# Tuning a nanobody against a Solobacterium S24/S26 peptidase domain

The starting design is a 125-residue nanobody that meets its target through CDR2 and CDR3. The target is a peptidase S24/S26A/S26B/S26C domain-containing protein from Solobacterium, possibly just one domain of it.

Target: MDKESYLNNPQKIIMVSPELFDSDKSDFIAYASGNGMIRSGISDGDTLIFKNTSKLKDGEIGAFIMKGKETAVKRYFKRNDTVILEFDDGIQPPMIFSEKDVEIVGKLTYIIKKI

Starting nanobody: QVQLQESGGGLVQAGGSLRLSCAASGGTSSIQAMGWFRQAPGKEREFVAASVWKFRSTYYADSVRGRFTISRDNAKNTVYLEMNSLKPEDTAVYYCAATFIVLLKEPTEDDLAFWGQGTQVTVSS

A model of the two together, with the target as the first chain:
């Protein structure tokens, strides 16, 4: 089955292979903003593909809702009831939360780089 | 192809209220966010509000925060903009817009893929 390119259509419409993205399982796509994860290979404007999941292992990059309001894409660590969300820019300190204040909504699985 | 239909625009006195609606049809299962932009005569189109399906998050321009509320129905094919405490500065054509990407911050026009034809809102002094 062919996948279509939307080069002549609005740039916000992207067709991807089911091997990378399963909309039936609520996988999702976002655009990276800023350089907070630059050392993990994520540049501003990159396309990020997330698997829909509420569980992450230490060191995985995920998408999060913090304190029911704020969204973030960060590297995840958990120590007992404490969640640590790390920037990967060599500059900013980690964010530290009680487990109850962080909802995991996705696991980063693919980066599509804009060259 | 996603199609967007706005309704609810009109003329209202300053201090009044209006409710805009935007119904989406065609290929809507992949929509991840919908929102509103507006364009006053002689000005650039500017962001107003957006609702993100995945995170249940909302974004508002500073100029409308506290006065406007974006919401969606349970069927998730329609969004509403409740506009309260309207000012003459709110006079514009209001455009509904939608995208298949999840918004992690306030969107720009370039983040939206589908646009309605617009509905006029006029706030008289």
């Amino acid at each position: 089955m062919d996948k279509e390119s939307y080069l002549n259509n609005p740039q916000k419409i992207i067709m991807v292979s089911p091997e990378l993205f399963d909309s039936d399982k609520s996988d999702f796509i976002a655009y990276a903003s800023g350089n907070g994860m630059i050392r993990s290979g994520i540049s501003d404007g990159d396309t990020l593909i997330f698997k829909n999941t509420s569980k992450l292992k230490d060191g995985e990059i995920g998408a999060f809702i913090m304190k029911g309001k704020e969204t973030a894409v960060k590297r995840y660590f958990k120590r007992n009831d404490t969640v640590i969300l790390e920037f990967d820019d060599g500059i900013q300190p980690p964010m530290i939360f009680s487990e109850k204040d962080v909802e995991i909504v996705g696991k980063l699985t693919y980066i599509i780089k804009k060259i | 192809q996603v199609q967007l239909q706005e309704s609810g625009g009109g003329l209202v006195q300053a201090g009044g209220s209006l409710r805009l609606s935007c119904a989406a049809s065609g290929g809507t299962s992949s929509i991840q966010a919908m929102g509103w932009f507006r364009q006053a005569p002689g000005k650039e189109r500017e962001f107003v509000a957006a609702s993100v399906w995945k995170f249940r998050s909302t974004y508002y321009a500073d100029s409308v925060r506290g006065r406007f509320t974006i919401s969606r129905d349970n069927a998730k094919n329609t969004v509403y903009l409740e506009m309260n405490s309207l000012k003459p500065e709110d006079t514009a054509v209001y455009y509904c817009a939608a995208t298949f990407i999840v918004l992690l911050k306030e969107p720009t026009e370039d983040d939206l893929a589908f646009w309605g034809q617009g509905t006029q809102v006029t706030v008289s002094s």

Numbering runs sequentially along each chain and follows no antibody scheme. Every structure and binding verdict here comes from computation rather than measurement.

In CDR3, Val102 forms a backbone-to-backbone hydrogen bond with target Ile29, on a strand, and rests on target Phe28. Binder Ile101 and Leu104 cover target Ile29, Ala30 and Tyr31, while binder Asp110 makes a salt bridge with target Lys12. In CDR2, Phe55 sits on a mostly hydrophobic patch of target Phe28, Ile65, Thr71 and Val105, and binder Lys54 hydrogen-bonds to target Asn52.

## CDR3 and the target's N-terminal loop

The first step is Thr99Trp, at a CDR3 position with no steady target contact. According to the prediction, this variant binds worse than the starting design. The tryptophan finds no partner either, and the pose shifts. Perhaps its bulk disturbs the loop.

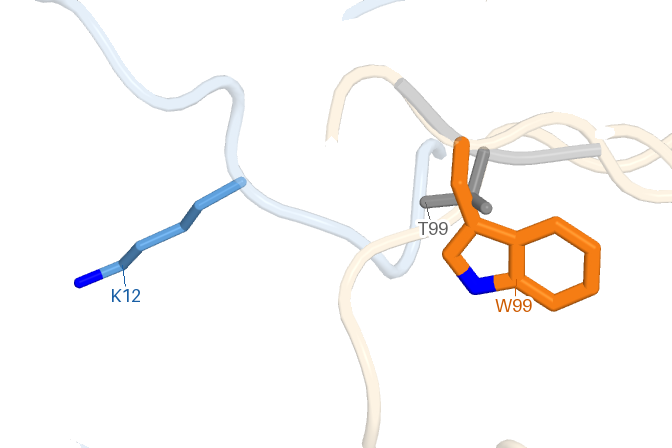
Thr99Trp near target Lys12, with the old side chain gray, the new one orange and target residues blue. Dashes in these pictures mark polar contacts in a single prediction; the description keeps to bonds found in a majority of the models.

Asp110Glu lengthens the residue that holds target Lys12 by a salt bridge and a backbone hydrogen bond. With it applied, binding is presumably maintained. The glutamate loses both links and only grazes target Asn8, so this charge pair seems dispensable.

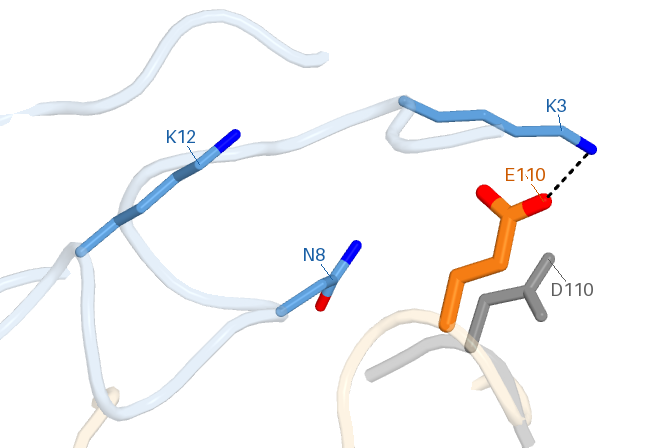
Asp110Glu with target Lys3, Asn8 and Lys12.

Next come Leu112Phe and Ala113Asp, where the leucine brushes target Lys12 and the alanine packs against it. Introducing them keeps the predicted affinity about level. The pose shifts, Phe112 has no lasting contact and Asp113 settles on target Asn9, apparently trading one peripheral contact for another.

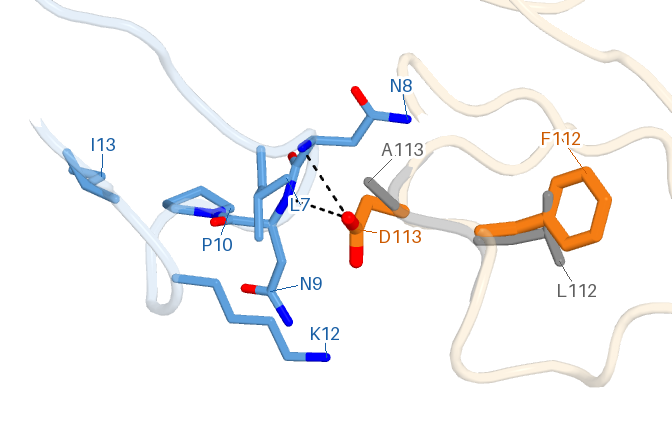
Leu112Phe and Ala113Asp with target Asn9, Lys12 and their neighbors.

## The rim of the interface

This step pairs Tyr59His, in CDR2, with Lys105Val, in CDR3. The tyrosine just reaches target Thr71, and the lysine lies on target Ser33. The variant is predicted to bind worse than the running best, still the starting design. In a shifted pose, His59 loses touch while Val105 stays on target Ser33. A short, branched hydrocarbon may suit that polar loop poorly, though either replacement could be responsible.

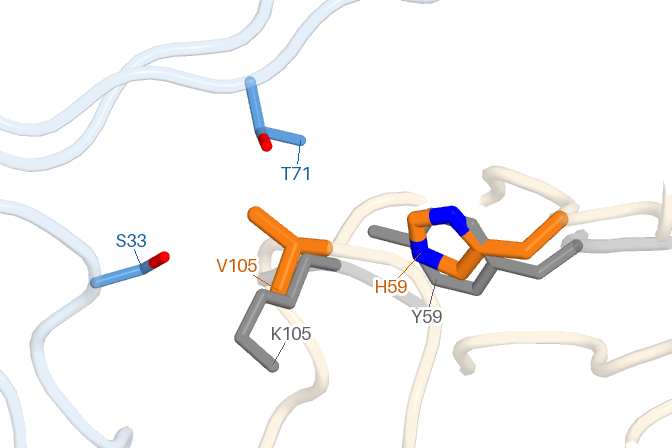
Tyr59His and Lys105Val with target Ser33 and Thr71.

Asp111Thr changes a residue in faint contact with target Lys12 and Tyr31. Modelled binding holds steady. The pose moves and the threonine packs on target Tyr31, a gain that seems too modest to matter.

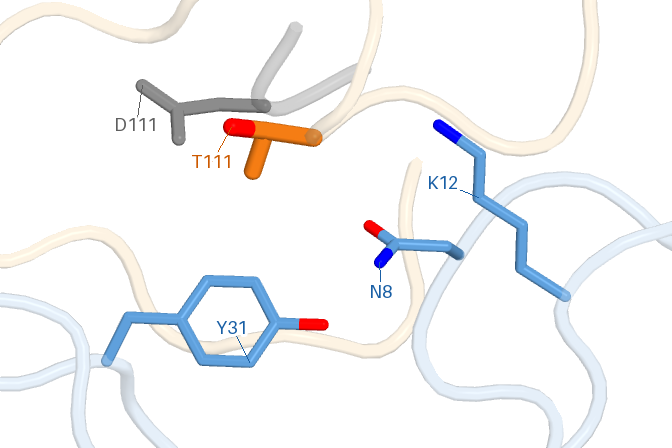
Asp111Thr with target Asn8, Lys12 and Tyr31.

Phe100Asn swaps out a ring that has no regular target partner. Introducing it leaves the expected affinity about the same. The asparagine also makes no steady contact, and although the pose shifts, the ring appears to contribute little in this design.

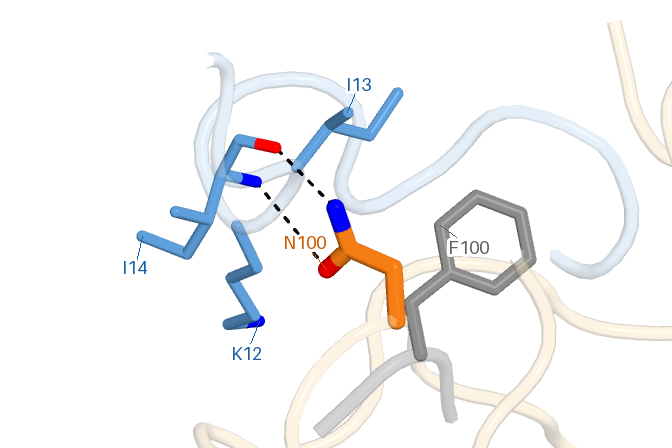
Phe100Asn near target Lys12, Ile13 and Ile14.

Glu109Asp shortens a side chain that only skims target Lys12. According to the prediction, it binds much like the running best. The pose shifts and that contact disappears, again suggesting that acidic partners for target Lys12 are optional.

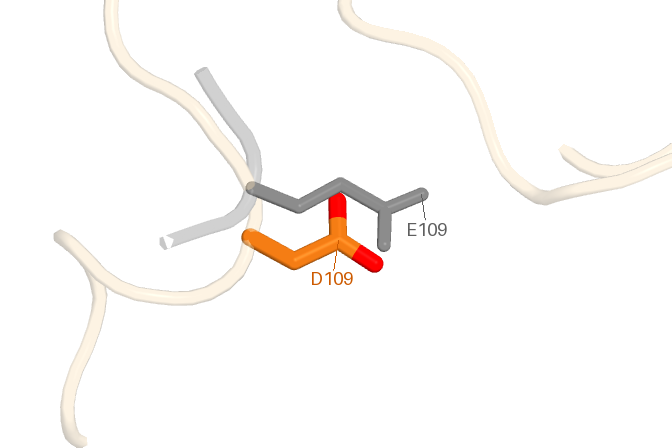
Glu109Asp, with no target residue close enough to be drawn.

The next step combines Ser30Arg in CDR1 with Phe100Met and Lys105Arg. Of the old residues, only the lysine has a steady contact, with target Ser33. With these applied, binding is presumably enhanced, and all three carry forward in a new running best. Arg105 stays on target Ser33, while Arg30 and Met100 have no steady partner. The contacts don't explain the gain, and no single replacement can take the credit.

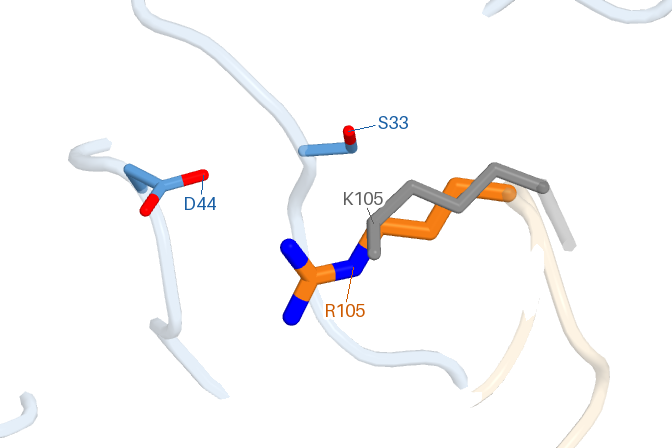
Lys105Arg with target Ser33 and Asp44.

## The strand contact and the CDR2 patch

Arg30Lys comes with Val102Asp. The arginine has no firm contact, whereas the valine rests on target Phe28 and bonds to the backbone of target Ile29. Introducing the pair lowers the predicted affinity. Asp102 keeps both contacts and Lys30 grazes target Ser23, but binder Lys54 loses a hydrogen bond that the running best makes to the backbone of target Ser26. A likely cost is stripping water from a carboxylate to press it against an aromatic ring, though Lys30 may contribute.

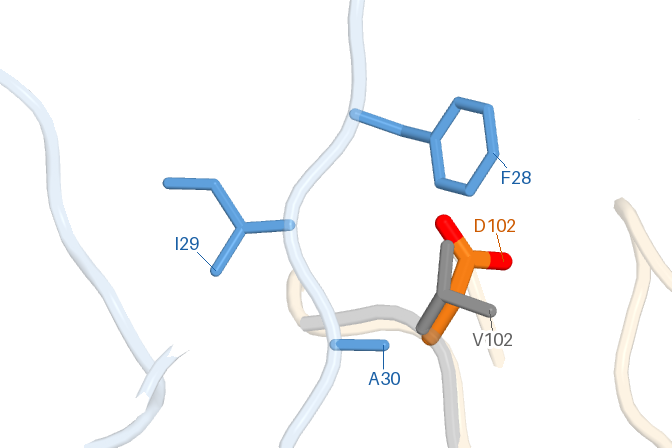
Val102Asp with target Phe28, Ile29 and Ala30.

Then come Arg30Tyr, Phe55Ile and Asp111Gly. In the running best, Arg30 has no steady partner, Phe55 covers target Ala63, Ile65, Thr71 and Val105, and Asp111 brushes target Tyr31. This variant is predicted to bind far worse. No reliable pose emerges, so there are no new contacts to read. Isoleucine's branching near the backbone might fit the patch badly, or glycine might loosen CDR3.

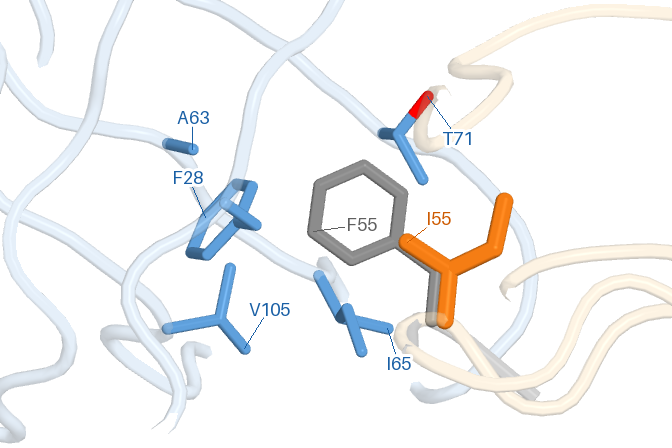
Phe55Ile with target Phe28, Ala63, Ile65, Thr71 and Val105.

Lys54Arg alters a residue that lies across target Phe28 and Val105 and hydrogen-bonds to target Asn52 and the backbone of target Ser26. Binding is presumably maintained. The arginine gives up target Asn52, keeps the rest and adds packing on target Ser26. Either long, basic side chain seems able to cover the hydrophobic surface while its tip reaches a polar partner.

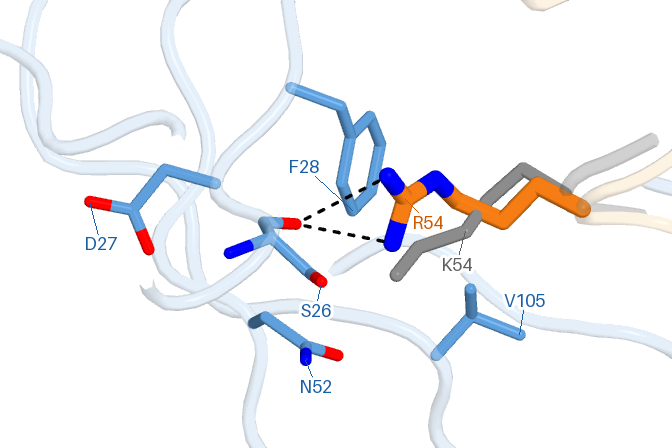
Lys54Arg with target Ser26, Phe28, Asn52 and Val105.

Arg30Phe and Arg56Leu remove two arginines, the first without a steady contact and the second in a salt bridge with target Glu103. Introducing them lowers the modelled affinity. Neither new residue engages the target, and the pose shifts. Binder Leu104 gains a backbone hydrogen bond to target Thr71, but binder Lys54 leaves target Val105 and binder Phe55 leaves target Ala63 and Thr71. Poorer coverage of the patch may explain the drop.

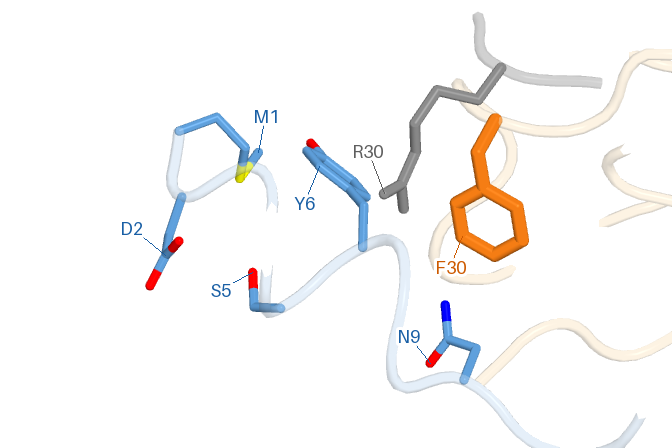
Arg30Phe near target Asp2, Ser5, Tyr6 and Asn9.

This step brings Arg30Lys, Leu104His and Asp110Glu. Beforehand, Arg30 has no steady contact, Leu104 sits on target Ala30 and Asp110 pairs with target Lys12. According to the prediction, the variant binds far worse than the running best. In a shifted pose, His104 lies on target Ser33, which binder Arg105 no longer touches, and binder Lys54 loses its bond to target Ser26. Lys30 hydrogen-bonds to target Ser23, and Glu110 keeps only the backbone bond to target Lys12. Since Asp110Glu alone was tolerated earlier, a polar ring replacing the leucine is a reasonable suspect, though Lys30 isn't cleared.

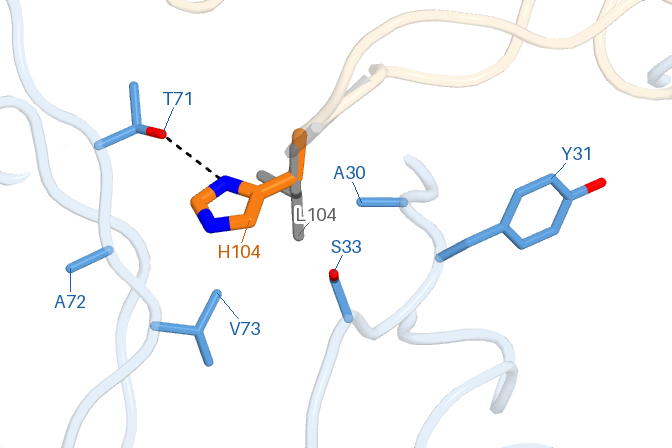
Leu104His with target Ala30, Ser33, Thr71 and Val73.

Arg56Gln and Ser57Gly replace the partner of target Glu103 and a serine that skims target Lys69 and Thr71. With both applied, computed binding stays about the same. Neither new residue holds a contact, and the pose moves. Binder Leu104 gains the backbone bond to target Thr71, while binder Lys54 loses target Ser26 and binder Phe55 loses target Ala63 and Val105. The salt bridge therefore looks expendable, and its loss alone probably doesn't explain the Arg56Leu variant.

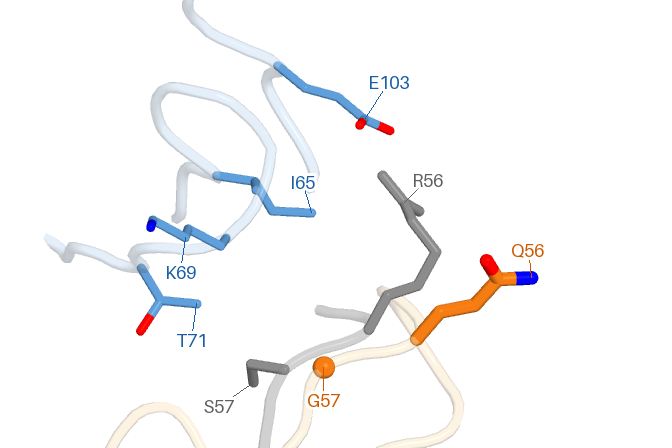
Arg56Gln and Ser57Gly with target Ile65, Lys69, Thr71 and Glu103.

Next are Arg30Gly, Leu104Ile and Asp111Asn. Here the leucine's contact with target Ala30 is the only firm one, with the aspartate just reaching target Tyr31. Introducing them sharply lowers the predicted affinity, and no trustworthy pose is found. Position 104 may need leucine's shape as well as its hydrophobicity, but both variants that change it also remove Arg30.

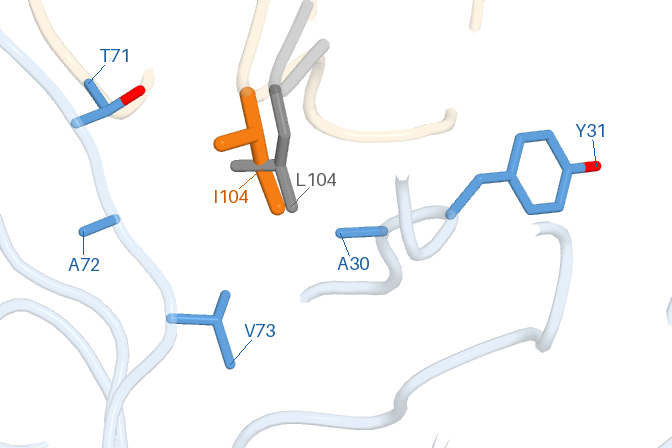
Leu104Ile with target Ala30, Tyr31, Thr71 and Val73.

Phe55Tyr adds a hydroxyl to the ring on the hydrophobic patch, and Ser57Tyr enlarges the residue that grazes target Lys69 and Thr71. The variant is expected to bind worse than the running best. The pose shifts, and Tyr55 keeps the patch apart from target Ala63. Tyr57 packs on target Lys69 and hydrogen-bonds to its backbone. Binder Leu104 gains the bond to target Thr71 and binder Phe114 reaches target Ile13, while binder Lys54 loses target Ser26. The new contacts evidently don't compensate, perhaps because the hydroxyl or the added bulk fits poorly.

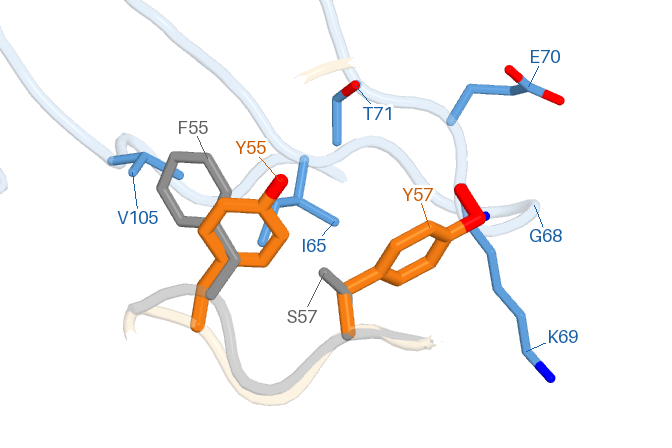
Phe55Tyr and Ser57Tyr with target Ile65, Lys69, Thr71 and Val105, the old binder laid onto the new pose.

Phe55Leu, on its own, replaces the ring covering target Ala63, Ile65, Thr71 and Val105. With it applied, binding is presumably enhanced, and it joins the running best. Leu55 touches only target Thr71 and Val105, and binder Lys54 loses target Ser26. As the pose shifts, however, binder Leu104 reaches target Val73 and binder Phe114 meets target Tyr6. A smaller hydrophobic residue, branched farther out than isoleucine, may let CDR3 seat better.

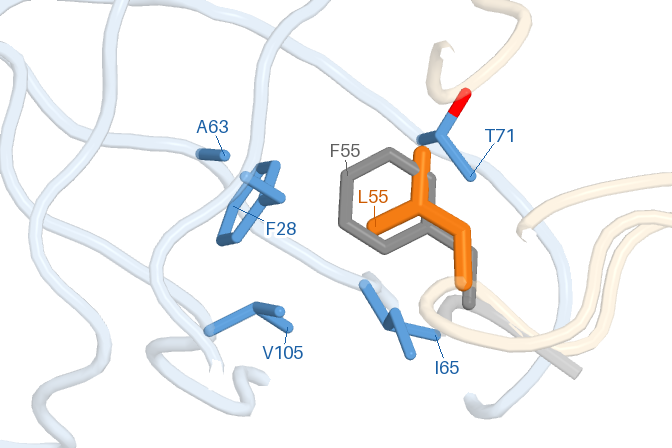
Phe55Leu with target Phe28, Ala63, Ile65, Thr71 and Val105.

## CDR3 and its neighboring loops

Arg30Lys, Ile101Arg and Arg105Ala come together. In the current running best, Arg30 hydrogen-bonds to target Ser23, Ile101 covers target Ile29 and Tyr31, and Arg105 lies on target Ser33 with a salt bridge to target Asp44. Introducing the three greatly lowers the modelled affinity, leaving no dependable pose. Putting a charge on a hydrophobic surface and deleting the salt bridge are both plausible costs, and they can't be separated.

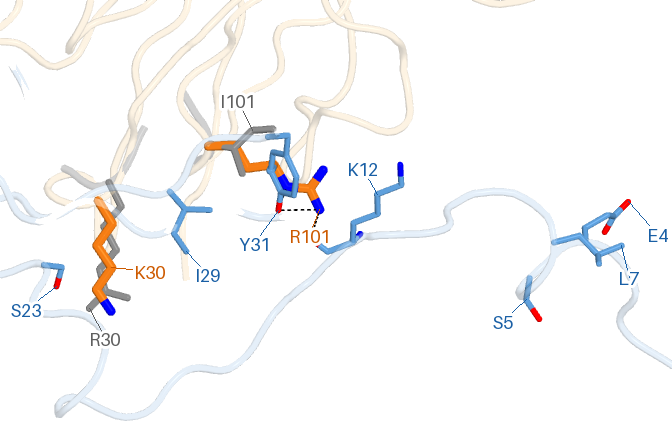
Ile101Arg and Arg30Lys with target Ser23, Ile29, Tyr31 and nearby N-terminal residues.

Val52Asp changes a CDR2 residue with no steady contact, and Met100Phe restores the original ring where the methionine skims target Ile29. According to the prediction, this variant binds better than the running best, so both are kept. Asp52 stays clear of the target, while Phe100 packs on target Tyr6, which binder Phe114 gives up. The ring had no partner in the starting design, so the changed pose may be what makes it useful, although an indirect effect of Asp52 is possible.

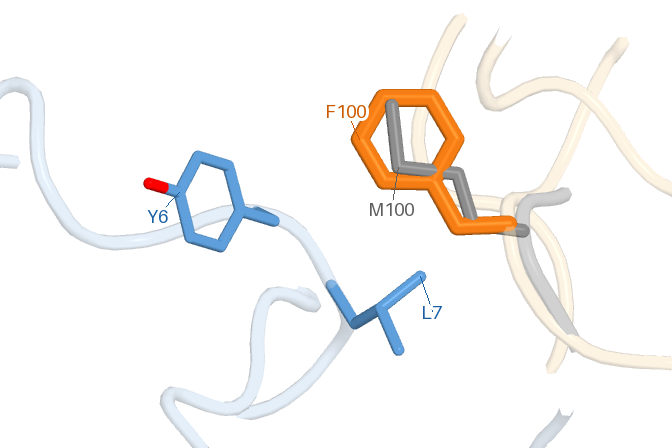
Met100Phe with target Tyr6 and Leu7.

## The assembled interface

That variant is the overall best, carrying Ser30Arg, Val52Asp, Phe55Leu and Lys105Arg relative to the start. It is predicted to bind far better than the starting design, with a confidently modelled interface.

Final nanobody: QVQLQESGGGLVQAGGSLRLSCAASGGTSRIQAMGWFRQAPGKEREFVAASDWKLRSTYYADSVRGRFTISRDNAKNTVYLEMNSLKPEDTAVYYCAATFIVLLREPTEDDLAFWGQGTQVTVSS

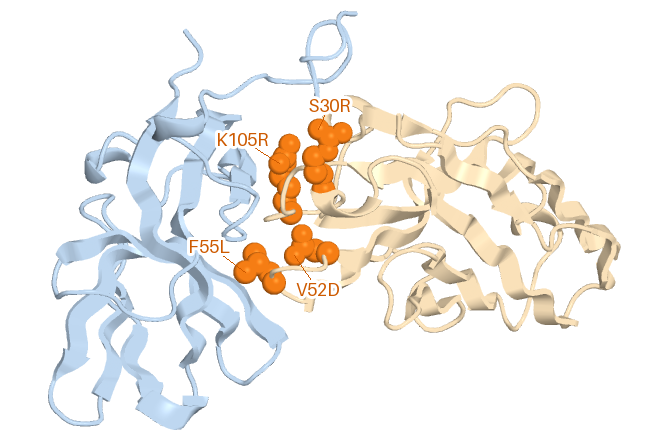
The final complex, target pale blue and binder pale orange, with side chains that differ from the start as orange spheres.

The predictions favor a hydrophobic CDR3 laid along the target strand from Phe28 to Tyr31. Binder Ile101 covers target Ile29 and Tyr31, binder Val102 supplies the backbone pairing, and binder Leu104 sits on target Ala30 and Val73. In CDR2, they favor leucine over phenylalanine at 55, against target Ile65, Thr71 and Val105, which is the only gain traced to a single replacement. Beside it, lysine or arginine serves at 54.

Around that core, the favored design has arginine at 105 by target Ser33, and Arg30 and Phe100 on target Tyr6. Every variant lacking Arg30 after its arrival is predicted to bind worse, though each has other replacements too. The salt bridges to target Lys12 and Glu103 appear optional, and positions 109 to 113 tolerate several changes.

The predictions argue against tryptophan at 99 and, less certainly because the replacements come in groups, against charge at 101 or 102, histidine or isoleucine at 104, short nonpolar residues at 105, and isoleucine or tyrosine at 55.